The target is indole-3-glycerol phosphate synthase (TrpC) from Aeropyrum pernix, an enzyme of tryptophan biosynthesis. Its site consists mostly of loops, flanked by helices, and is rich in charged side chains.

Target sequence: MRDSFLQKAIASAKDRTSLLEEIAGNCSPKPGRPSLSSSIREWVYRVGGAVIAEYKRCSPSAGAISTLDPVSYVQATRDASAAYSVLTEPNWFCGSIELIPYFARYKPVLAKDFIVSETQIRIAACMGASAALLIMEALTPRELQELAAAASRYGVEVLVETPDASHAVEASRLAPGSIIGVNSRDLKTLRVDYEAMLREVSKAREQLPGEVILVAESGIDSPDKALKAFKAGAQAILVGTAFMKNPQLREKILAELLQIP

Starting antibody Fv: VH: EVQLVQSGAEVKKPGESLKISCKGSGYSFTSYWIEWVRQMPGKGLEWMGEIDPSDSYTKYEKNFKGQVTISADKSISTAYLQWSSLKASDTAMYYCARGYYWDLSPKYAFDIWGQGTLVTVSS VL: EIVLTQSPGTLSLSPGERATLSCRSSQSLVHSDSNTYLHWYQQKPGQAPRLLIYKVSNRDSGIPDRFSGSGSGTDFTLTISRLEPEDFAVYYCMQGTHYPLTFGGGTKVEIK

Computed backbone of the complex, before any changes:
Amino acid sequence: MRDSFLQKAIASAKDRTSLLEEIAGNCSPKPGRPSLSSSIREWVYRVGGAVIAEYKRCSPSAGAISTLDPVSYVQATRDASAAYSVLTEPNWFCGSIELIPYFARYKPVLAKDFIVSETQIRIAACMGASAALLIMEALTPRELQELAAAASRYGVEVLVETPDASHAVEASRLAPGSIIGVNSRDLKTLRVDYEAMLREVSKAREQLPGEVILVAESGIDSPDKALKAFKAGAQAILVGTAFMKNPQLREKILAELLQIP
Amino acid sequence: EVQLVQSGAEVKKPGESLKISCKGSGYSFTSYWIEWVRQMPGKGLEWMGEIDPSDSYTKYEKNFKGQVTISADKSISTAYLQWSSLKASDTAMYYCARGYYWDLSPKYAFDIWGQGTLVTVSS
Amino acid sequence: EIVLTQSPGTLSLSPGERATLSCRSSQSLVHSDSNTYLHWYQQKPGQAPRLLIYKVSNRDSGIPDRFSGSGSGTDFTLTISRLEPEDFAVYYCMQGTHYPLTFGGGTKVEIK
């Protein structure tokens, strides 16, 4: 009867995949795509944390967020960013897989979509993506394992987005070698739970091997929140709306993050 | 008419169990979350937690987690708030309210409220 | 946890006067989707709360236009342009941006 936003997004992704298979067919992953994990580790070594800058033009709740073009966004963010997260979902986030090349020439790109088929991963890699998002709550354990294996065959790293520490530990077991994200937004209600995210990052850091990269996602809209996420044990943060909406705040956040002890 | 009708007032002793109800009518019950709000005598409003009646997914405020149980029976359009062992400090008015509705422009406001259930716990 | 501080605690006014109620948040209520989920409820004696204003400034269906909301970020205001006798009540702000959901302490509007 009721469909959550996540369920509607999954159904849309299945429909889009069928069309993508008809159109893209035979493309091969681009050679020489940089490693997302290596870039994150380099930034952690150099400055104590990494920023994944997200390009997001729209959201399900607000519609249009910003008209900032990809070239202008890259110019403002590339010197302080370890990587880009690029929305490719067209219906609610105003994304496109064609956006990937604008970012991939400068930094590793995470293709951010509701990924339900290996065709989506292959086509993202054709466009230059270094990694793909898998949403643990959108997939069965078997589906997660199969998509992670497919990503490996295409030379694509995986970021698994999880709601809490117990799911983060399970995701690391199901998809060994993956980057693990902890999301501060409840995917059913779209409400932010930043304090819960901090607690769950800390719990996950305690339970996961040190070499597993943890990413704190959503709700990071200030330098203080960014620093607290790193202190809780995240190696990287993913920042979107704050960078898209407010140039003064964007500049301030990036300046503070470059100085993380 | 869209409404939430709660079960009647309760007078209980410490240690007793209690289950109060909130029945929705006039709308698709499983399309909206049900919120529970406590109001202690002479005090303000406190959010206790919520449930999605379609799949019984729940979220609790930290001080109520483990102290109460929120549940729903979607076949009779009813949500419940339950104590296994009441305390005198549970004396309060308890409201249910209709909350989140998934769409592209959510309000996150409580637009329909039940009339309240007064729970009195005393020796 | 987000603390909402309402002021004044009590507001004693005559019918026809303008009422201005304040709600201040300990953190920004701007959601990552760019919306601000700050709401106002009215509770008359012996009754359940009633939604007045949602998302800062939107009146709920059937709410008279003498009620208006404004503000941004952390500072919010409910204004009643001309008090009617039926406006005697306690007014609560609530935020829906962050878990846990929290209410302000309330402002009691009483007729002098």

The site takes in the N-terminal Met1 and Arg2, a loop spanning Lys56 to Ala62, a loop from Arg185 to Asp193, and a patch around Asp221, Thr241 and Lys245. Target residues carry no prefix, while H: and L: mark the antibody's heavy and light chains, each numbered sequentially.

All structures and outcomes here are computed predictions, not measurements. Each step makes swaps in the best design so far, the incumbent, and is judged against it. The starting antibody has no reliable placement on the target.

## Step 1: Two light-chain loops

With L:S32D and L:T97Y, the antibody is predicted to bind better, and both swaps are kept. A defined pose appears, in which L:Asp32 forms a salt bridge with Arg185 and rests against Thr241. L:Tyr97 hydrogen-bonds to Arg185 and the Leu190 backbone, lies along Arg191 and Val192, and pairs backbones with Val192. Gripping this loop plausibly settles the pose, though neither swap can be credited alone.

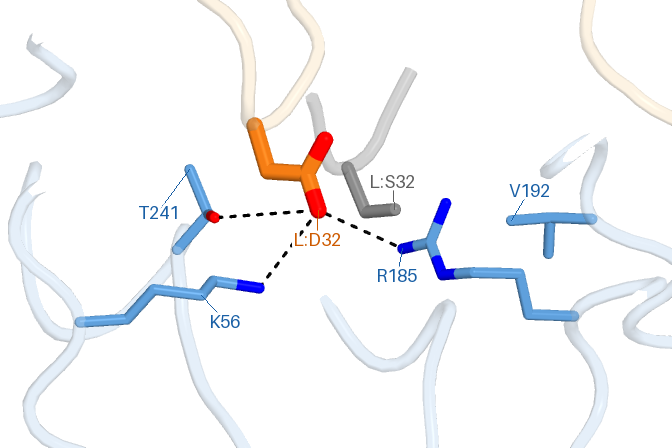
L:S32D, with the old side chain gray, the new one orange, and target residues Lys56, Arg185, Val192 and Thr241 blue. Only one of the repeated predictions is pictured each time, with dashes for its possible hydrogen bonds; some don't hold up in repeat predictions, and the text doesn't count them.

## Step 2: Proline, glutamate and threonine

The combination H:Y100P, L:K55E and L:Y97T is predicted to bind worse and is dropped. The pose becomes uncertain again. L:Lys55 has no stable contact to lose, but both tyrosines hold the Arg185 loop in the incumbent, H:Tyr100 at Lys188 and Thr189. Removing their rings may loosen that grip, and proline could also distort CDR-H3.

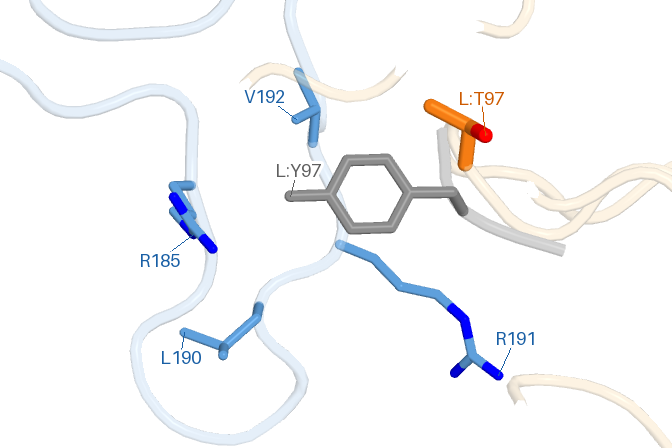
L:Y97T beside Arg185, Leu190, Arg191 and Val192.

## Step 3: Larger side chains in CDR-L3

L:H98Y and L:L101W give a design predicted to bind worse, so the incumbent stays. There, L:His98 grazes Val192 and L:Leu101 lies against Arg191. The variant cannot be placed reliably, perhaps because the bigger rings crowd this loop.

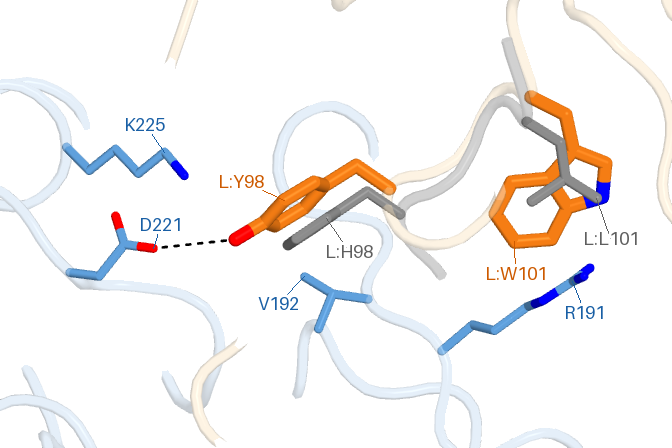
L:H98Y and L:L101W with Arg191, Val192, Asp221 and Lys225.

## Step 4: Redistributing tyrosines

Carrying H:S54Y, H:Y100T and L:Y97D, the antibody is predicted to bind worse, and nothing is kept. No dependable pose remains to inspect. Aspartate might seem a natural partner for Arg185, but it lacks the reach and broad surface of L:Tyr97. That is one possible cause, alongside losing H:Tyr100 or adding bulk at the previously unengaged H:Ser54.

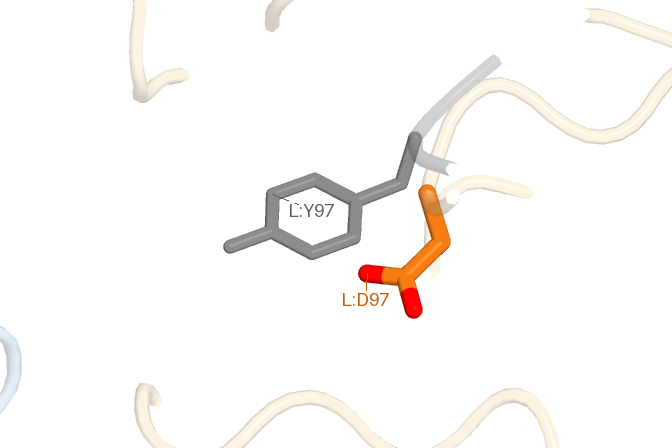
L:Y97D, with the old binder overlaid on the new pose and no target residue near enough to draw.

## Step 5: Aspartate, threonine and phenylalanine

H:S54D, H:Y100T and L:H31F yield a design predicted to bind far better, which becomes the incumbent. The local contacts explain little: H:Asp54 only brushes Met1 and Arg2, H:Thr100 gives up the tyrosine's contacts, and L:Phe31 skims Thr241 as histidine did.

The gain may come from a wider rearrangement. Arg2 now meets H:Asp52 in a salt bridge and the H:Thr30 backbone in a hydrogen bond, and H:Tyr57 settles on Asp186, although other contacts go, including the H:Lys59 bridge to Asp193. H:Tyr100 is evidently dispensable here, which shifts suspicion in steps 2 and 4 toward the loss of L:Tyr97.

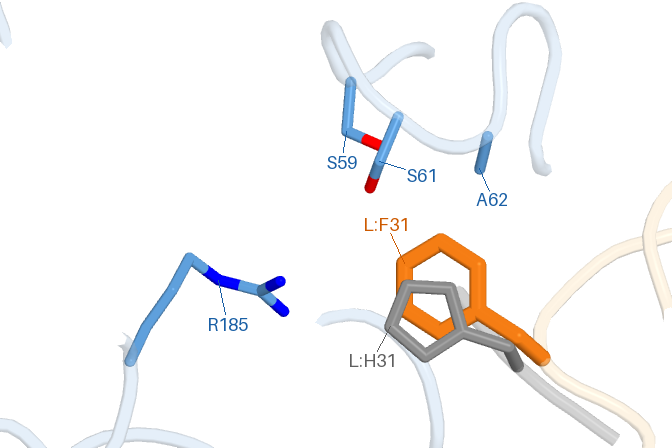
L:H31F with Ser59, Ser61, Ala62 and Arg185.

## Step 6: Acids on both chains

After H:S31D, H:L104E and L:D33E, predicted binding is about the same, and the incumbent stands. Both new heavy-chain acids pair with Arg2. The longer L:Glu33 reaches Arg185 and hydrogen-bonds to Ser59, Ser61 and the Ala62 backbone. However, H:Leu104's packing against Phe5 and Trp92 disappears, as do H:Asp52's bridges to Arg2 and Lys188. The gains and losses may simply cancel.

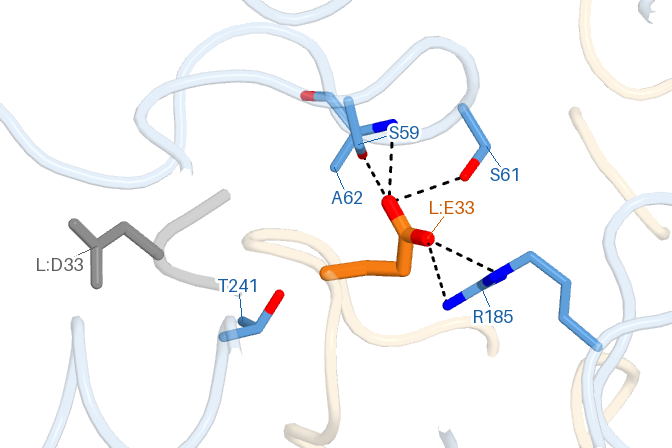
L:D33E near Ser59, Ser61, Ala62 and Arg185, with the old binder overlaid on the new pose.

## Step 7: Glutamates along CDR-L1

The set L:S28E, L:V30E and L:D33E is predicted to bind about as well as the incumbent and is not adopted. L:Glu30 makes glancing contact with Lys245, while the other glutamates find no lasting partner. Even new bridges elsewhere, such as H:Asp103 to Lys8, bring no clear benefit. The contacts of L:Glu33 in step 6 thus seem to depend on context.

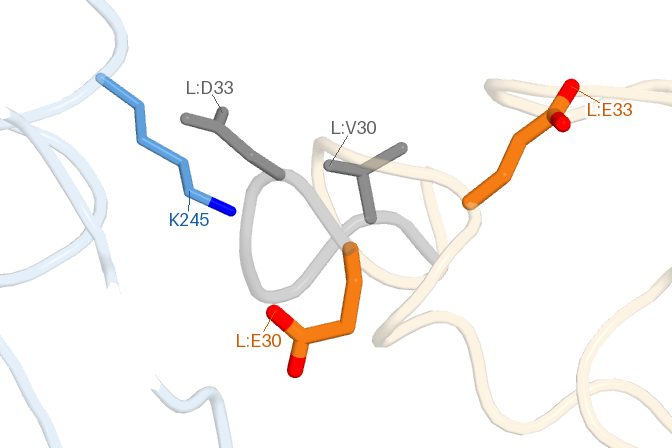
L:D33E and L:V30E with Lys245, the old binder superimposed on the new pose.

## Step 8: Acids and a glycine

With H:S31D, L:D33E and L:S34G, the design is predicted to bind slightly better, and all three carry forward. Where L:Asp33 only grazed Ile65 and Lys245, L:Glu33 bridges to Arg185 and hydrogen-bonds to Ser59 and Ser61. L:Asn35 also gains a bond to the Ser61 backbone. H:Asp31 and L:Gly34 touch the target only lightly, but glycine's flexibility may help its neighbours into position.

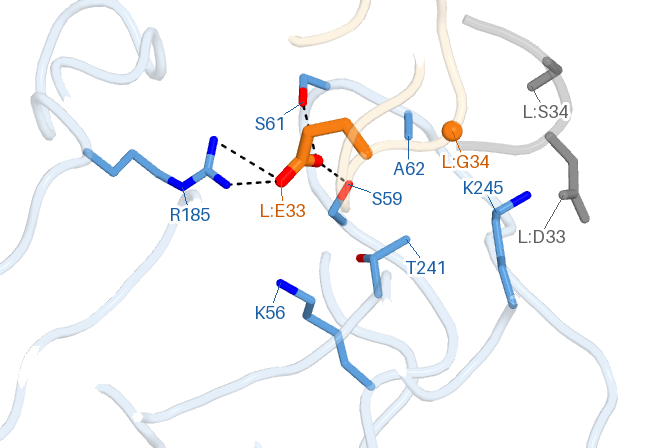
L:D33E and L:S34G near Ser59, Ser61, Ala62 and Arg185, with the old binder overlaid on the new pose.

## Step 9: CDR-H3 and CDR-L1 together

H:L104S, H:K107E, L:V30E, L:F31Y and L:N35Y make a new incumbent, predicted to bind far better. L:Tyr31 extends the phenylalanine's contact with Asp221 to Lys245 and Asn246, and L:Glu30 gains a backbone hydrogen bond with Lys245. L:Tyr35 gives up asparagine's bond to Ser61.

Neither new heavy-chain residue holds the target, but as H:Leu104's packing goes, H:Trp102 moves from Arg2 onto Phe5, Pro60 and Ser61. Better seating of either loop could account for the result.

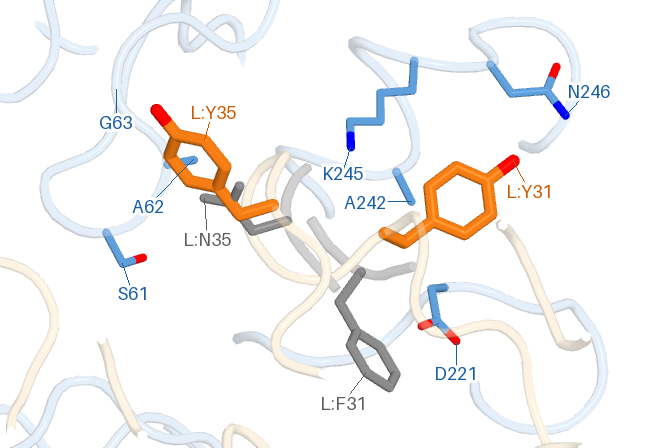
L:F31Y and L:N35Y with Ser61, Asp221, Lys245 and Asn246.

## Step 10: An acid and a ring hydroxyl

Swapping in H:S56D and L:Y31F leaves predicted binding essentially level, so the incumbent remains. H:Asp56, like the serine, has no stable partner. L:Phe31 stays on Asp221 but trades Lys245 and Asn246 for Gly219. Nearby, L:Asp32 gains a bridge to Arg185 while L:Glu33 loses its link to Lys56, suggesting that this loop has comparable alternative arrangements.

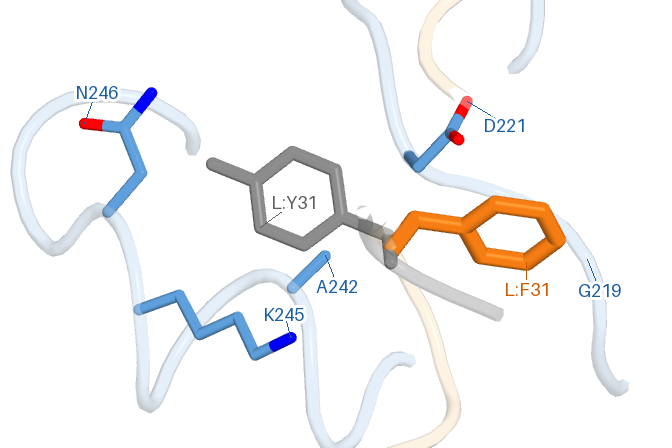
L:Y31F among Gly219, Asp221, Ala242, Lys245 and Asn246.

## Step 11: Two less polar side chains

H:E50I with L:Y31F is predicted to bind much as before and is set aside. Isoleucine cannot keep H:Glu50's salt bridge to Arg191, but H:Glu35 takes up that arginine, which may cushion the loss. L:Phe31 covers nearly the same patch as tyrosine, hinting that the ring matters more than its hydroxyl.

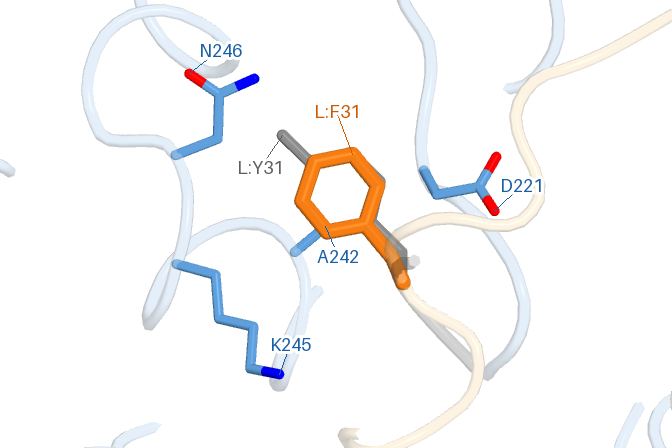
L:Y31F beside Asp221, Ala242, Lys245 and Asn246.

## Step 12: CDR-H2 and CDR-L1

The pair H:S56D and L:L29F is predicted to bind better and joins the incumbent. Neither position has a persistent target contact before or after, and elsewhere some contact with Arg185 and Ser61 is lost, so the contacts do not explain the gain. Since H:S56D also appears in the neutral step 10, L:Phe29 may be shaping CDR-L1 from within, but that is conjecture.

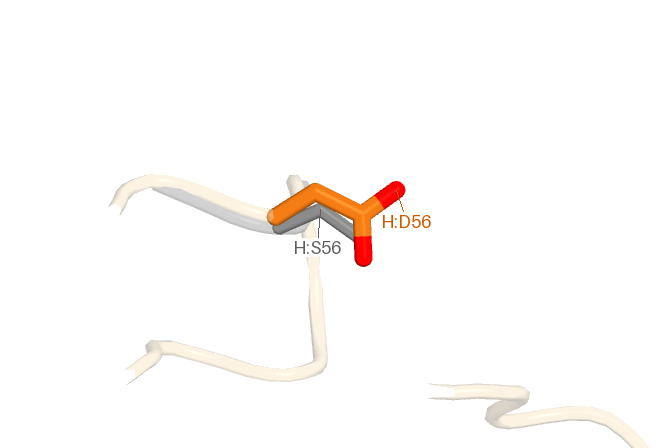
H:S56D, with no target residue close enough to show.

## Step 13: Position 33 in each chain

H:W33Y and L:E33Q make little difference to predicted binding and are not retained. H:Tyr33 picks up packing against Thr189. L:Gln33 replaces glutamate's salt bridges to Lys56 and Arg185 with hydrogen bonds, while L:Glu30 loses its bond with Lys245. A long polar side chain may therefore suffice here, unless the new tyrosine masks a cost.

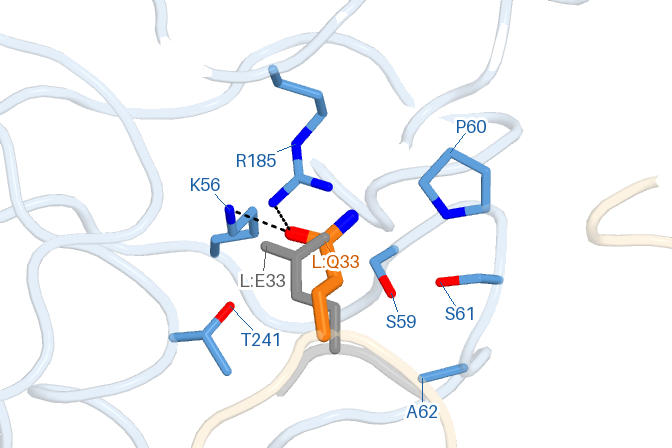
L:E33Q with Lys56, Ser59, Ser61, Arg185 and Thr241.

## Step 14: Two phenylalanines

With L:Y31F and L:D60F, the antibody is predicted to bind about equally well, and the incumbent holds. L:Phe31 loses the hydrogen bond to Asn246 and the contact with Asp221, yet still lies against Ala242, Lys245 and Asn246. Neither L:Asp60 nor its replacement engages the target. Again the hydroxyl looks optional.

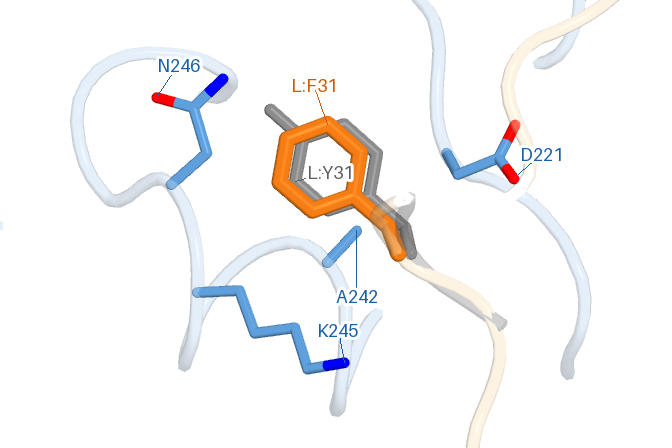
L:Y31F shown with Asp221, Ala242, Lys245 and Asn246.

## Step 15: Glutamate, histidine and phenylalanine

The design bearing L:S26E, L:Y31H and L:D60F is predicted to bind far worse and is discarded. L:His31 leaves the tyrosine's patch to hydrogen-bond with Ser61, and the bonds from L:Gln27 to Lys225 and L:Glu30 to Lys245 vanish. Because L:D60F is tolerated in step 14 and L:Glu26 has no regular contact, the smaller, more polar histidine is the likeliest cause, though an indirect effect of L:S26E remains possible.

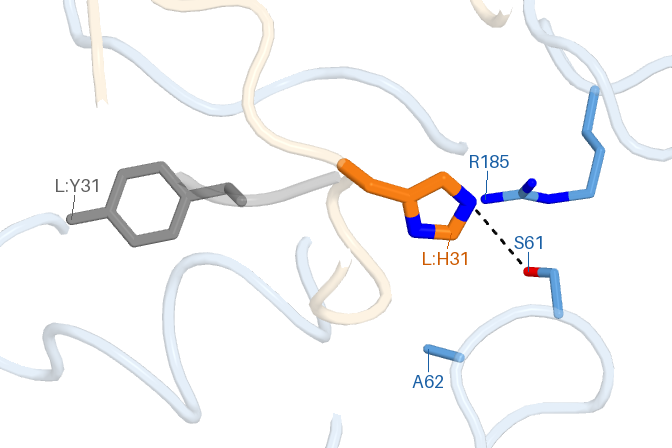
L:Y31H near Ser61, Ala62 and Arg185, with the old binder overlaid on the new pose.

## Step 16: Tryptophan and methionine

H:E50W plus L:Y99M is predicted to bind far worse, leaving the incumbent in place. H:Trp50 presses against Thr189 and Arg191 instead of forming a salt bridge. L:Met99 preserves the backbone pairing with Val192 but loses tyrosine's hydrogen bond to Thr189. H:Glu35 takes up Arg191 as in step 11, so lost charge alone seems an insufficient explanation. Tryptophan's bulk, the missing tyrosine, or both are more likely responsible.

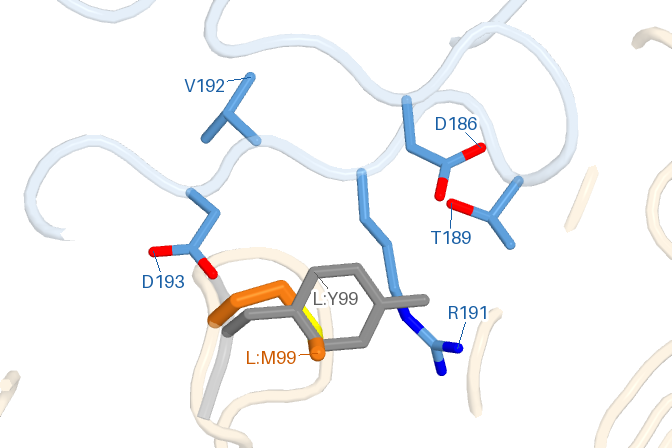
L:Y99M with Asp186, Thr189, Arg191, Val192 and Asp193.

## What this target wants

The best design is the incumbent from step 12, predicted to bind far better than the start and modelled with a confident interface. Its heavy chain carries H:S31D, H:S54D, H:S56D, H:Y100T, H:L104S and H:K107E. Its light chain carries L:L29F, L:V30E, L:H31Y, L:S32D, L:D33E, L:S34G, L:N35Y and L:T97Y.

Final sequence: VH: EVQLVQSGAEVKKPGESLKISCKGSGYSFTDYWIEWVRQMPGKGLEWMGEIDPDDDYTKYEKNFKGQVTISADKSISTAYLQWSSLKASDTAMYYCARGTYWDSSPEYAFDIWGQGTLVTVSS VL: EIVLTQSPGTLSLSPGERATLSCRSSQSFEYDEGYTYLHWYQQKPGQAPRLLIYKVSNRDSGIPDRFSGSGSGTDFTLTISRLEPEDFAVYYCMQGYHYPLTFGGGTKVEIK

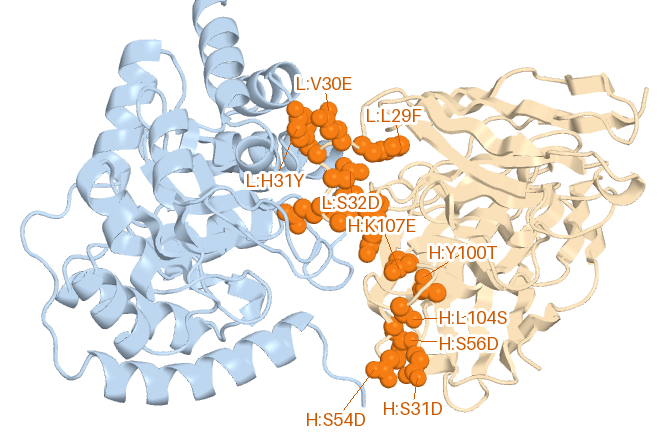
The whole final complex, with the target pale blue, the binder pale orange and side chains that differ from the start as orange spheres.

The predictions favor holding the Arg185 to Asp193 loop with tyrosines and complementary charges. L:Tyr97 and L:Tyr99 supply packing and hydrogen bonds, H:Glu50 meets Arg191, H:Asp52 and H:Asp55 meet Lys188, and H:Tyr57 and H:Lys59 meet Asp186. In CDR-H3, H:Trp102 covers Pro60, Ser61 and Leu190, while H:Asp103 pairs with Arg2.

In CDR-L1, they favor L:Tyr31 or L:Phe31 against the patch around Asp221 and Lys245, and a long polar residue, L:Glu33 or L:Gln33, reaching Lys56 and Arg185.

Because the swaps come in groups, the warnings are inferences. The predictions argue against L:His31, short replacements for L:Tyr97, enlarging L:His98 and L:Leu101 together, and combining H:Trp50 with the loss of L:Tyr99. They also give little reason to add acids indiscriminately, since a new salt bridge on this charged surface often arrives as another is lost.